Biochemist: This site on the YbjN domain-containing protein from Sphingomonas parva mixes acidic side chains, backbone groups and hydrophobic patches. How does a nanobody make up for the water it displaces from such a surface? Here are the sequences, each numbered sequentially rather than by an antibody scheme.

Target: MIFATALFAWLTLAGTPDAREEAIRSTQGDVEGYAYDTNVGLRRNGVTWGIVDAVGAGRCRTKFLLEEDHAVTVDWSAVTGVRGVKYEVELLARKPADTVAFELDLEDQARNFGEVFAYLVDACRG

Starting nanobody: QVQLVESGGGPVEAGGSLRLSCAASGRALGIVARAWFRQAPGKEREFLSVLGRFSDSASIADSVKGRFTMSRDPAKITVYLQMNGLKPEDTAVYYCAAATRKPARLSELSESDYDWGQGTQVTVSS

Predicted complex (target, then binder):
């Protein structure tokens, strides 16, 4: 009785696989909501488009829908670093052509996006 | 509501040029597009040009392509309409407009999606 109770308490406190997967889903949802509610642009290969919406594209993958029917899908497990600079957040990649940047109107918005992106990248690596 | 102030209108001789300005008053968070329209007496409002927040080039209506160009000064949150080769039929009230709803394409924005300035009169004499 006591043995089984302690075991269940340990599992719930130690961040079970279910808790990690729920954190990934919840954080992908936050990214989708922030991208929809915020005036934000996505830059790749020197070209920037406004983000119209963002949708889930599977576990650890987010599809950003852009102006004029453009789209970019981010695989969070393939991101090698998240770097914030003033009004921008960069998602670093092994190939330079896969690097993307998010352009915001305010530094606080860029910081918030960067924190959420970093959390998701970390969760998706493990 | 976004507050917009147009300026630069006035009388001009046929063949002349004018540059209209439109400044957003206060903080203009969430503007996804700026546009120019005009309305001649007794006529419907006519679309002239639209520039997306993150775009480097504007869409220009065929009726004025080659004569009118749209640009912006992001540091001042001001957009411009350069009008060259003016004709008497260009006589109208010119309106600046701003949209905050994110469209999939800028061409999908309708007049109800815009907040409007008060307008500036352009009068082209023969």
């Amino acid at each position: 009785m006591i043995f089984a109770t302690a075991l269940f308490a340990w599992l719930t406190l130690a961040g079970t696989p279910d808790a990690r997967e729920e954190a990934i889903r919840s954080t992908q949802g936050d990214v989708e909501g922030y991208a929809y509610d915020t005036n934000v642009g996505l830059r790749r290969n020197g070209v920037t488009w406004g983000i119209v919406d963002a949708v889930g594209a599977g576990r650890c993958r987010t599809k950003f829908l852009l102006e004029e029917d453009h789209a970019v899908t981010v695989d969070w497990s393939a991101v090698t670093g998240v770097r914030g600079v003033k009004y921008e957040v960069e998602l670093l990649a092994r190939k330079p052509a896969d690097t993307v940047a998010f352009e915001l109107d305010l530094e606080d918005q860029a910081r918030n996006f960067g924190e959420v992106f970093a959390y998701l990248v970390d969760a998706c690596r493990g | 509501q976004v507050q917009l102030v147009e300026s630069g209108g006035g009388p001009v001789e046929a063949g002349g040029s004018l540059r209209l300005s439109c400044a957003a008053s206060g903080r203009a968070l969430g503007i996804v597009a700026r546009a120019w329209f005009r309305q001649a007496p007794g006529k419907e409002r006519e679309f002239l040009s639209v520039l997306g927040r993150f775009s480097d080039s504007a869409s220009i209506a065929d009726s004025v392509k080659g004569r009118f160009t749209m640009s912006r000064d992001p540091a001042k949150i001001t957009v411009y309409l350069q009008m060259n080769g003016l004709k008497p039929e260009d006589t109208a009230v010119y309106y600046c407009a701003a949209a905050t709803r994110k469209p999939a394409r800028l061409s999908e924005l309708s007049e109800s999606d815009y907040d409007w300035g008060q307008g500036t009169q352009v009068t082209v004499s023969s």

Structural biologist: Buried polar groups generally need new partners, and hydrophobic ones need a close fit. The starting binder reaches the site with all three of its CDR loops. Every structure and outcome here is computed, not measured, and may be mistaken.

Biochemist: The first trial is A104D, in the binder's CDR3. What happens?

Structural biologist: The alanine only grazes target V52, E67 and E68. With aspartate, computed binding goes down. The new residue brushes V52 alone, and binder F54 loses its packing against target T48 and G50, although binder V32 and D56 gain contacts. Repulsion from the target's glutamates is a plausible cause.

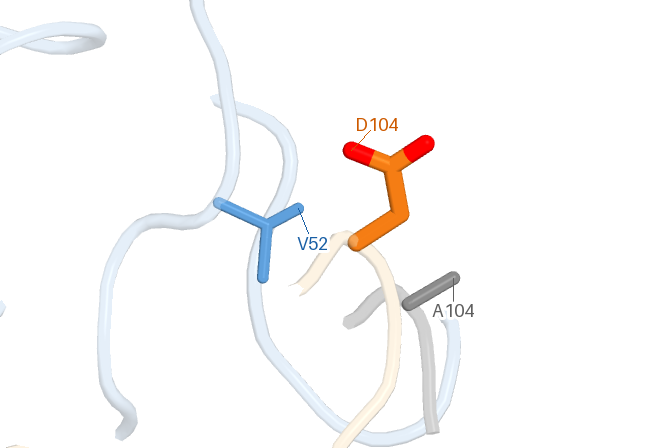
A104D beside target V52, with the old side chain gray, the new one orange and target residues blue. In every panel, a dashed line is a polar contact in that particular model; the discussion ignores those that don't recur across predictions.

Biochemist: What about G30P in CDR1?

Structural biologist: The glycine lightly touches target N39 and D105. The variant is a poorer predicted binder, and the model cannot place it reliably. Proline may restrict a backbone shape that glycine allows.

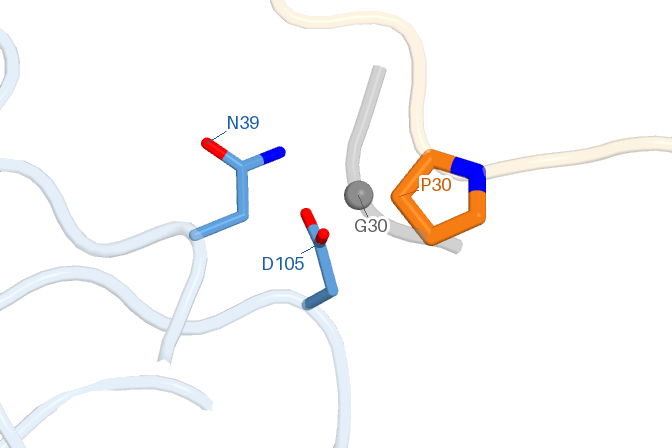
G30P with target N39 and D105.

Biochemist: And F54Q in CDR2?

Structural biologist: The phenylalanine lies against target N39, V40, G41, T48, G50 and E103. Predicted affinity falls sharply. No dependable binding geometry emerges, so I can only infer that a flexible amide is a poor replacement for a flat ring.

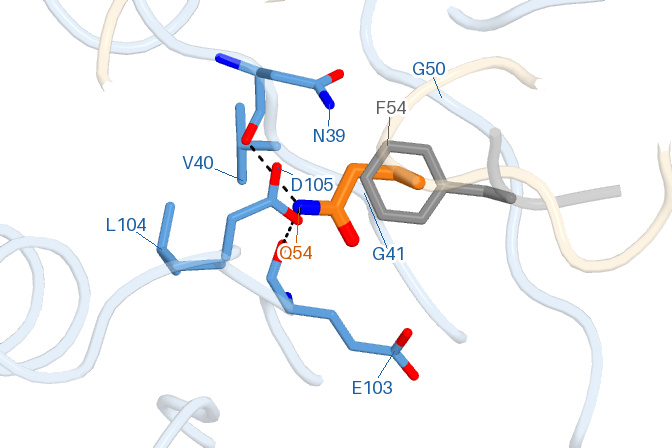
F54Q with target N39, V40, G41, G50 and E103 to D105.

Biochemist: How does R105H in CDR3 fare?

Structural biologist: The arginine forms a salt bridge with target D69. Computed binding is about unchanged, so the starting design remains the incumbent, the best so far. Histidine hydrogen-bonds to D69 and rests against target E68, which may offset the lost bridge.

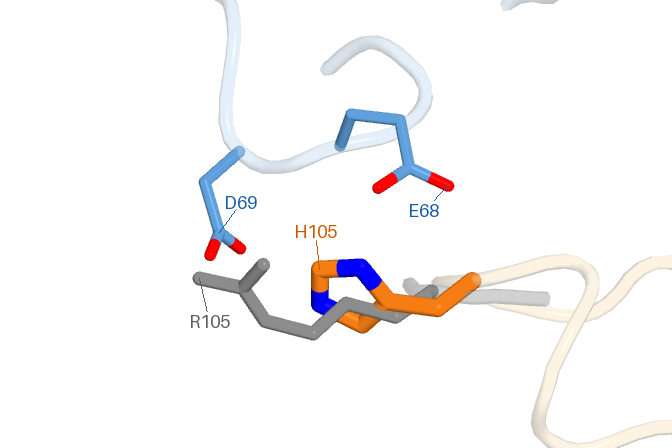
R105H with target E68 and D69.

Biochemist: What does K102L do in the same loop?

Structural biologist: The lysine hydrogen-bonds to the backbone of target A35, Y36, T38 and I51, and leans on V52. Leucine is strongly disfavored by the calculation, and its placement is uncertain. Lysine's ammonium group probably satisfies a cluster of carbonyl oxygens where a target helix ends, which a hydrocarbon cannot do.

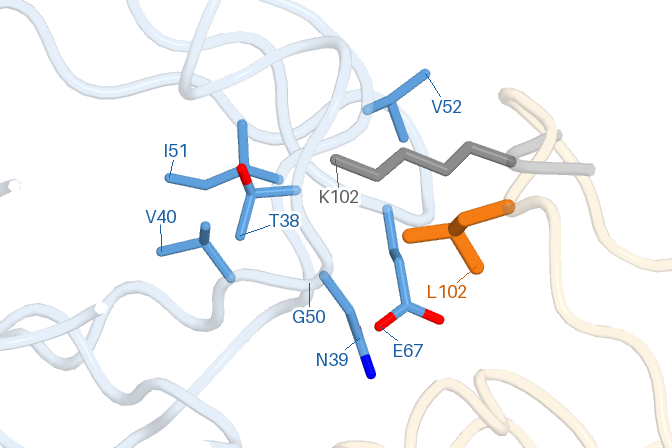
K102L with target T38 to V40, G50 to V52 and E67.

Biochemist: What about F54H?

Structural biologist: Again the starting point is phenylalanine against target N39 to G41, T48, G50 and E103. Predicted affinity rises, and this variant becomes the incumbent. Histidine packs against target N39 to G41, E103 and L104, and hydrogen-bonds to E103, D105 and the N39 backbone. Its own backbone pairs with that of target G50. Nearby, binder S55 and D56 gain bonds to the target backbone at G50 and T48, respectively, and binder R53 settles against target D105. Imidazole seems to suit this partly polar surface by keeping a flat ring while adding nitrogens that can hydrogen-bond.

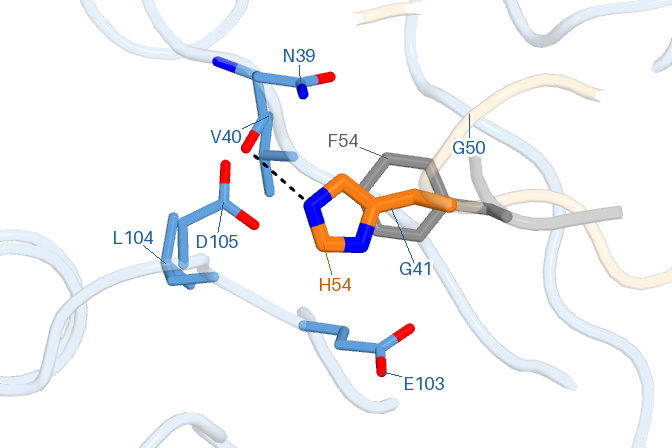
F54H with target N39 to G41, G50 and E103 to D105.

Biochemist: With H54 carried forward, what comes of K102W?

Structural biologist: This removes the lysine that bonds to the backbone of target A35, Y36, T38 and I51. The variant comes out far behind in the prediction, with no trustworthy docked arrangement. Like leucine, tryptophan lacks the ammonium group, and extra hydrophobic surface apparently cannot compensate.

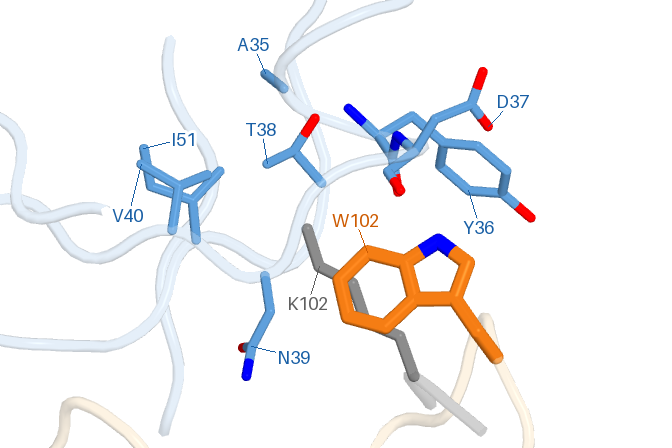
K102W laid onto the earlier design's pose, with target A35 to V40 and I51.

Biochemist: And S57Y in CDR2?

Structural biologist: The serine sits against target W49. Tyrosine makes a better predicted binder and joins H54 in the incumbent. It reaches both V47 and W49, probably covering more of the hydrophobic face of that target strand.

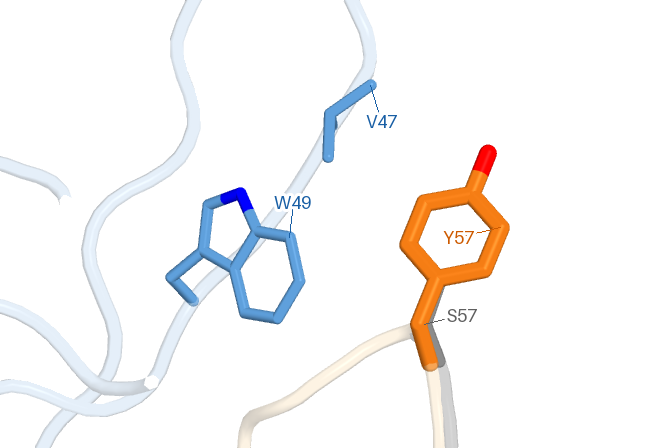
S57Y with target V47 and W49.

Biochemist: What if that position changes again, with Y57R?

Structural biologist: The tyrosine spans target V47 and W49. Arginine comes out roughly level in the prediction, so tyrosine stays. Arginine touches the same residues, suggesting that its long chain and flat guanidinium can cover the patch much as an aromatic ring does.

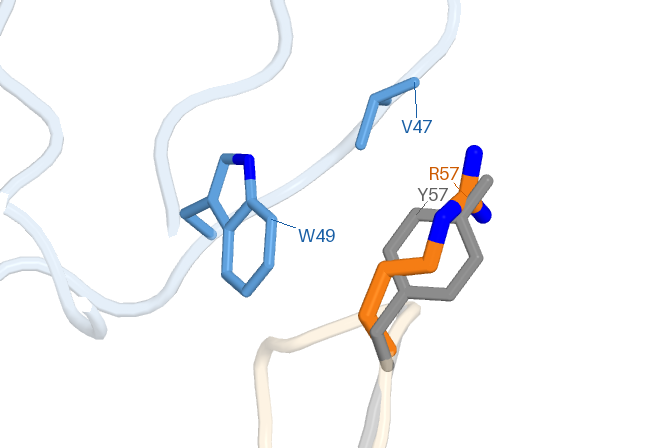
Y57R with target V47 and W49.

Biochemist: And Y57P?

Structural biologist: The same tyrosine contacts with target V47 and W49 are at stake. Computed binding goes down steeply. Proline holds no consistent contact, and binder H54 loses its backbone bond to target G50, amid other gains and losses across the loops. Proline probably both uncovers the patch and distorts CDR2.

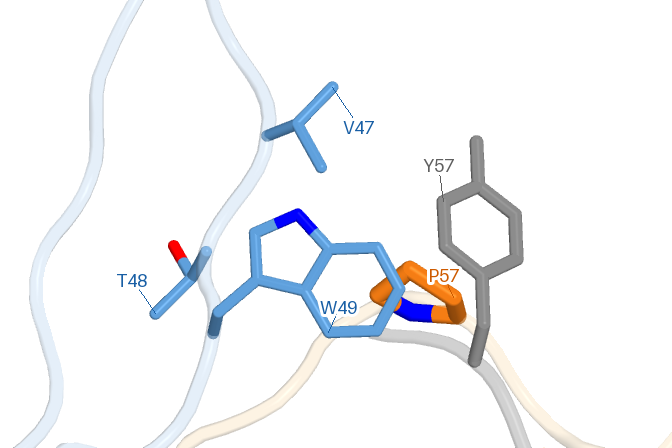
Y57P with target V47, T48 and W49.

Biochemist: How about the neighboring substitution, D56E?

Structural biologist: The aspartate nestles against target T48, pairs with it backbone to backbone, and also hydrogen-bonds to that backbone through its side chain. Glutamate gives a much poorer predicted binder. The backbone pairing survives, but the side-chain bond disappears and packing shifts to target V47. Since the charge is the same, the extra methylene likely carries the carboxylate out of position.

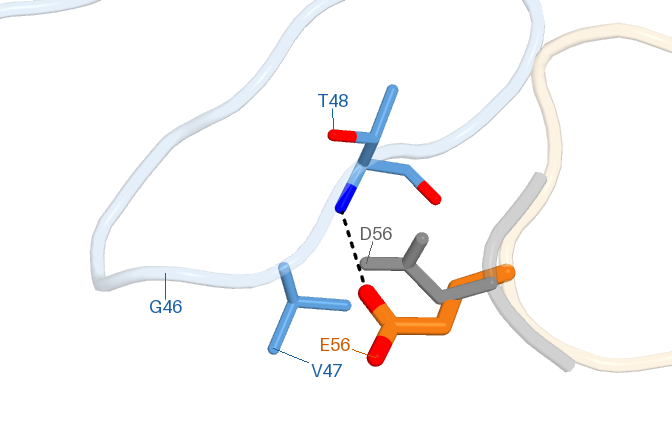
D56E with target G46, V47 and T48.

Biochemist: What does I31F do in CDR1?

Structural biologist: The isoleucine's backbone hydrogen-bonds to target N39. Phenylalanine comes out behind in the prediction. It loses that bond and merely skims N39, perhaps because accommodating the larger ring shifts the loop.

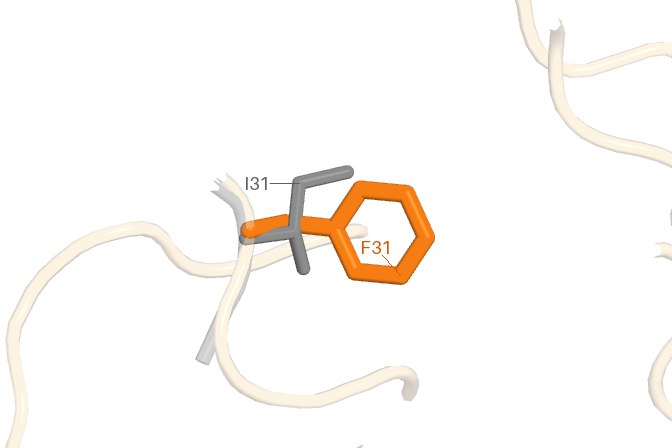
I31F, with no target residue close enough to be drawn.

Biochemist: And D56Q, back in CDR2?

Structural biologist: The aspartate holds target T48 through both backbone and side chain. Predicted affinity falls a long way. Only the backbone pairing remains. Glutamine and glutamate differ in charge but share their extra length, which points to reach as the likely problem.

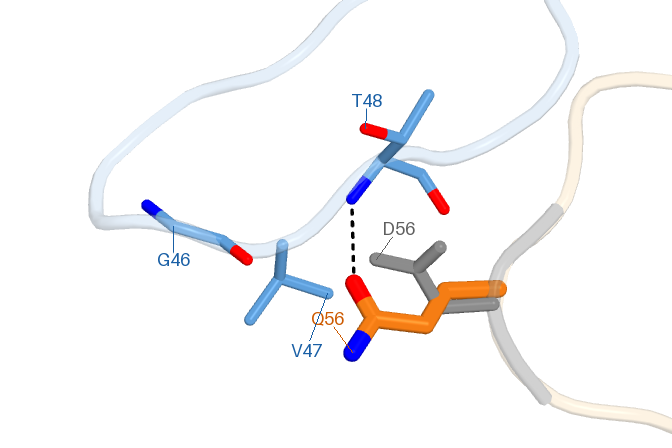
D56Q with target G46, V47 and T48.

Biochemist: What happens with H54R?

Structural biologist: The histidine fits against target N39 to G41 and L104, with hydrogen bonds to N39, G50, E103 and D105. The calculation heavily disfavors arginine and yields no reliable pose. Nearby acids evidently do not guarantee a home for a positive charge. Taken with glutamine, this suggests that the position needs a compact ring.

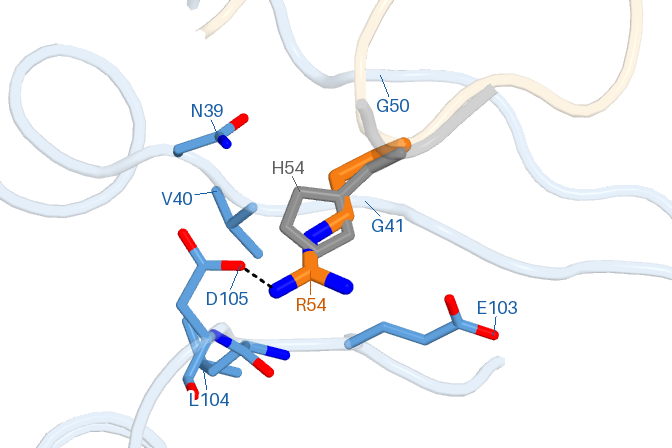
H54R with target N39 to G41, G50 and E103 to D105.

Biochemist: And S55Y beside it?

Structural biologist: In the incumbent, this serine contacts target W49 and hydrogen-bonds to target E67. Computed binding goes far down. The variant's position on the target is unresolved, but tyrosine may be too bulky for the space where serine's small hydroxyl fits.

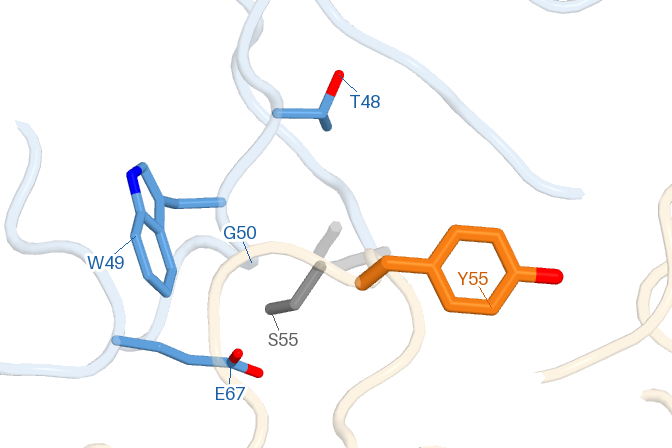
S55Y laid onto the earlier design's pose, with target T48, W49, G50 and E67.

Biochemist: What about P103S in CDR3?

Structural biologist: The proline makes only glancing contact with target V52. Serine is favored by the calculation and is kept. It scarcely touches target V52 and E67, so its own contacts do not explain the gain. However, binder A104 gains a backbone-to-backbone bond with target E68, while binder V32 loses its packing against target N39. Removing proline's constraint may let CDR3 settle more comfortably.

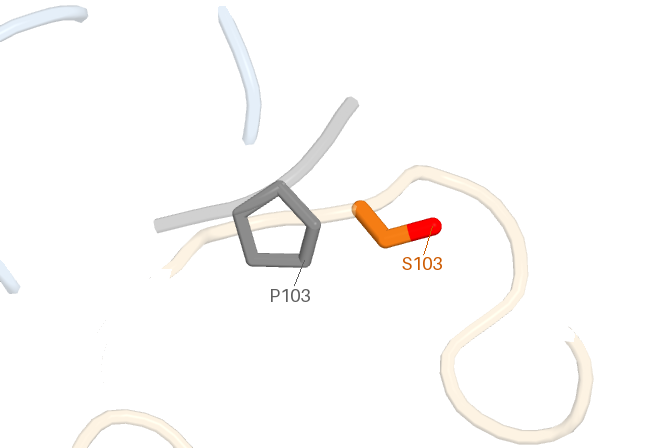
P103S, with no target residue near enough to be drawn.

Biochemist: Which design is best overall?

Structural biologist: The one carrying F54H, S57Y and P103S. It is a far better predicted binder than the start, and its interface is modelled with confidence.

Its sequence is: QVQLVESGGGPVEAGGSLRLSCAASGRALGIVARAWFRQAPGKEREFLSVLGRHSDYASIADSVKGRFTMSRDPAKITVYLQMNGLKPEDTAVYYCAAATRKSARLSELSESDYDWGQGTQVTVSS

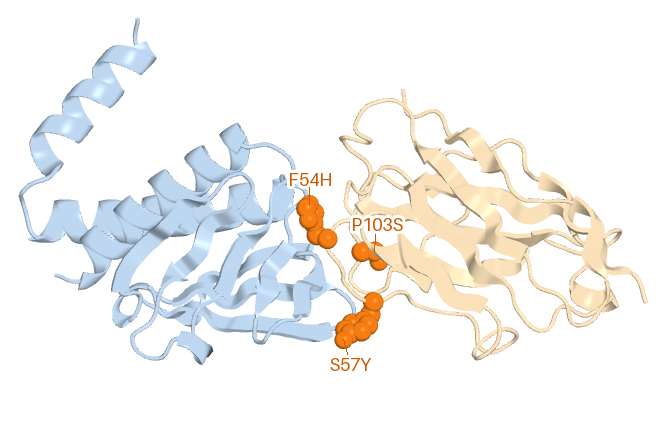
The whole final complex, with the target pale blue, the binder pale orange and the side chains from F54H, S57Y and P103S as orange spheres.

Biochemist: So what does this target want from a binder?

Structural biologist: The predictions favor well-placed hydrogen bonds, many of them to the target's backbone. In the binder's CDR2, that means a compact polar ring at 54, with histidine the best tried, a small serine at 55, and a short aspartate at 56 against target T48. Position 57 favors a side chain large enough to cover target V47 and W49, whether tyrosine or arginine.

In CDR3, they favor lysine at 102 for the target's backbone carbonyls, serine over proline at 103, and a partner for target D69 at 105, where arginine and histidine do about equally well. Around this core, the model has binder R53 and framework K76 forming salt bridges with target D105 and E103, respectively, though no trial tests them.

The predictions argue against hydrophobic replacements at binder position 102, long flexible side chains at 54, extra length at 56, bulky rings at 31 or 55, proline at 30 or 57, and aspartate at 104 beside the target's acidic stretch.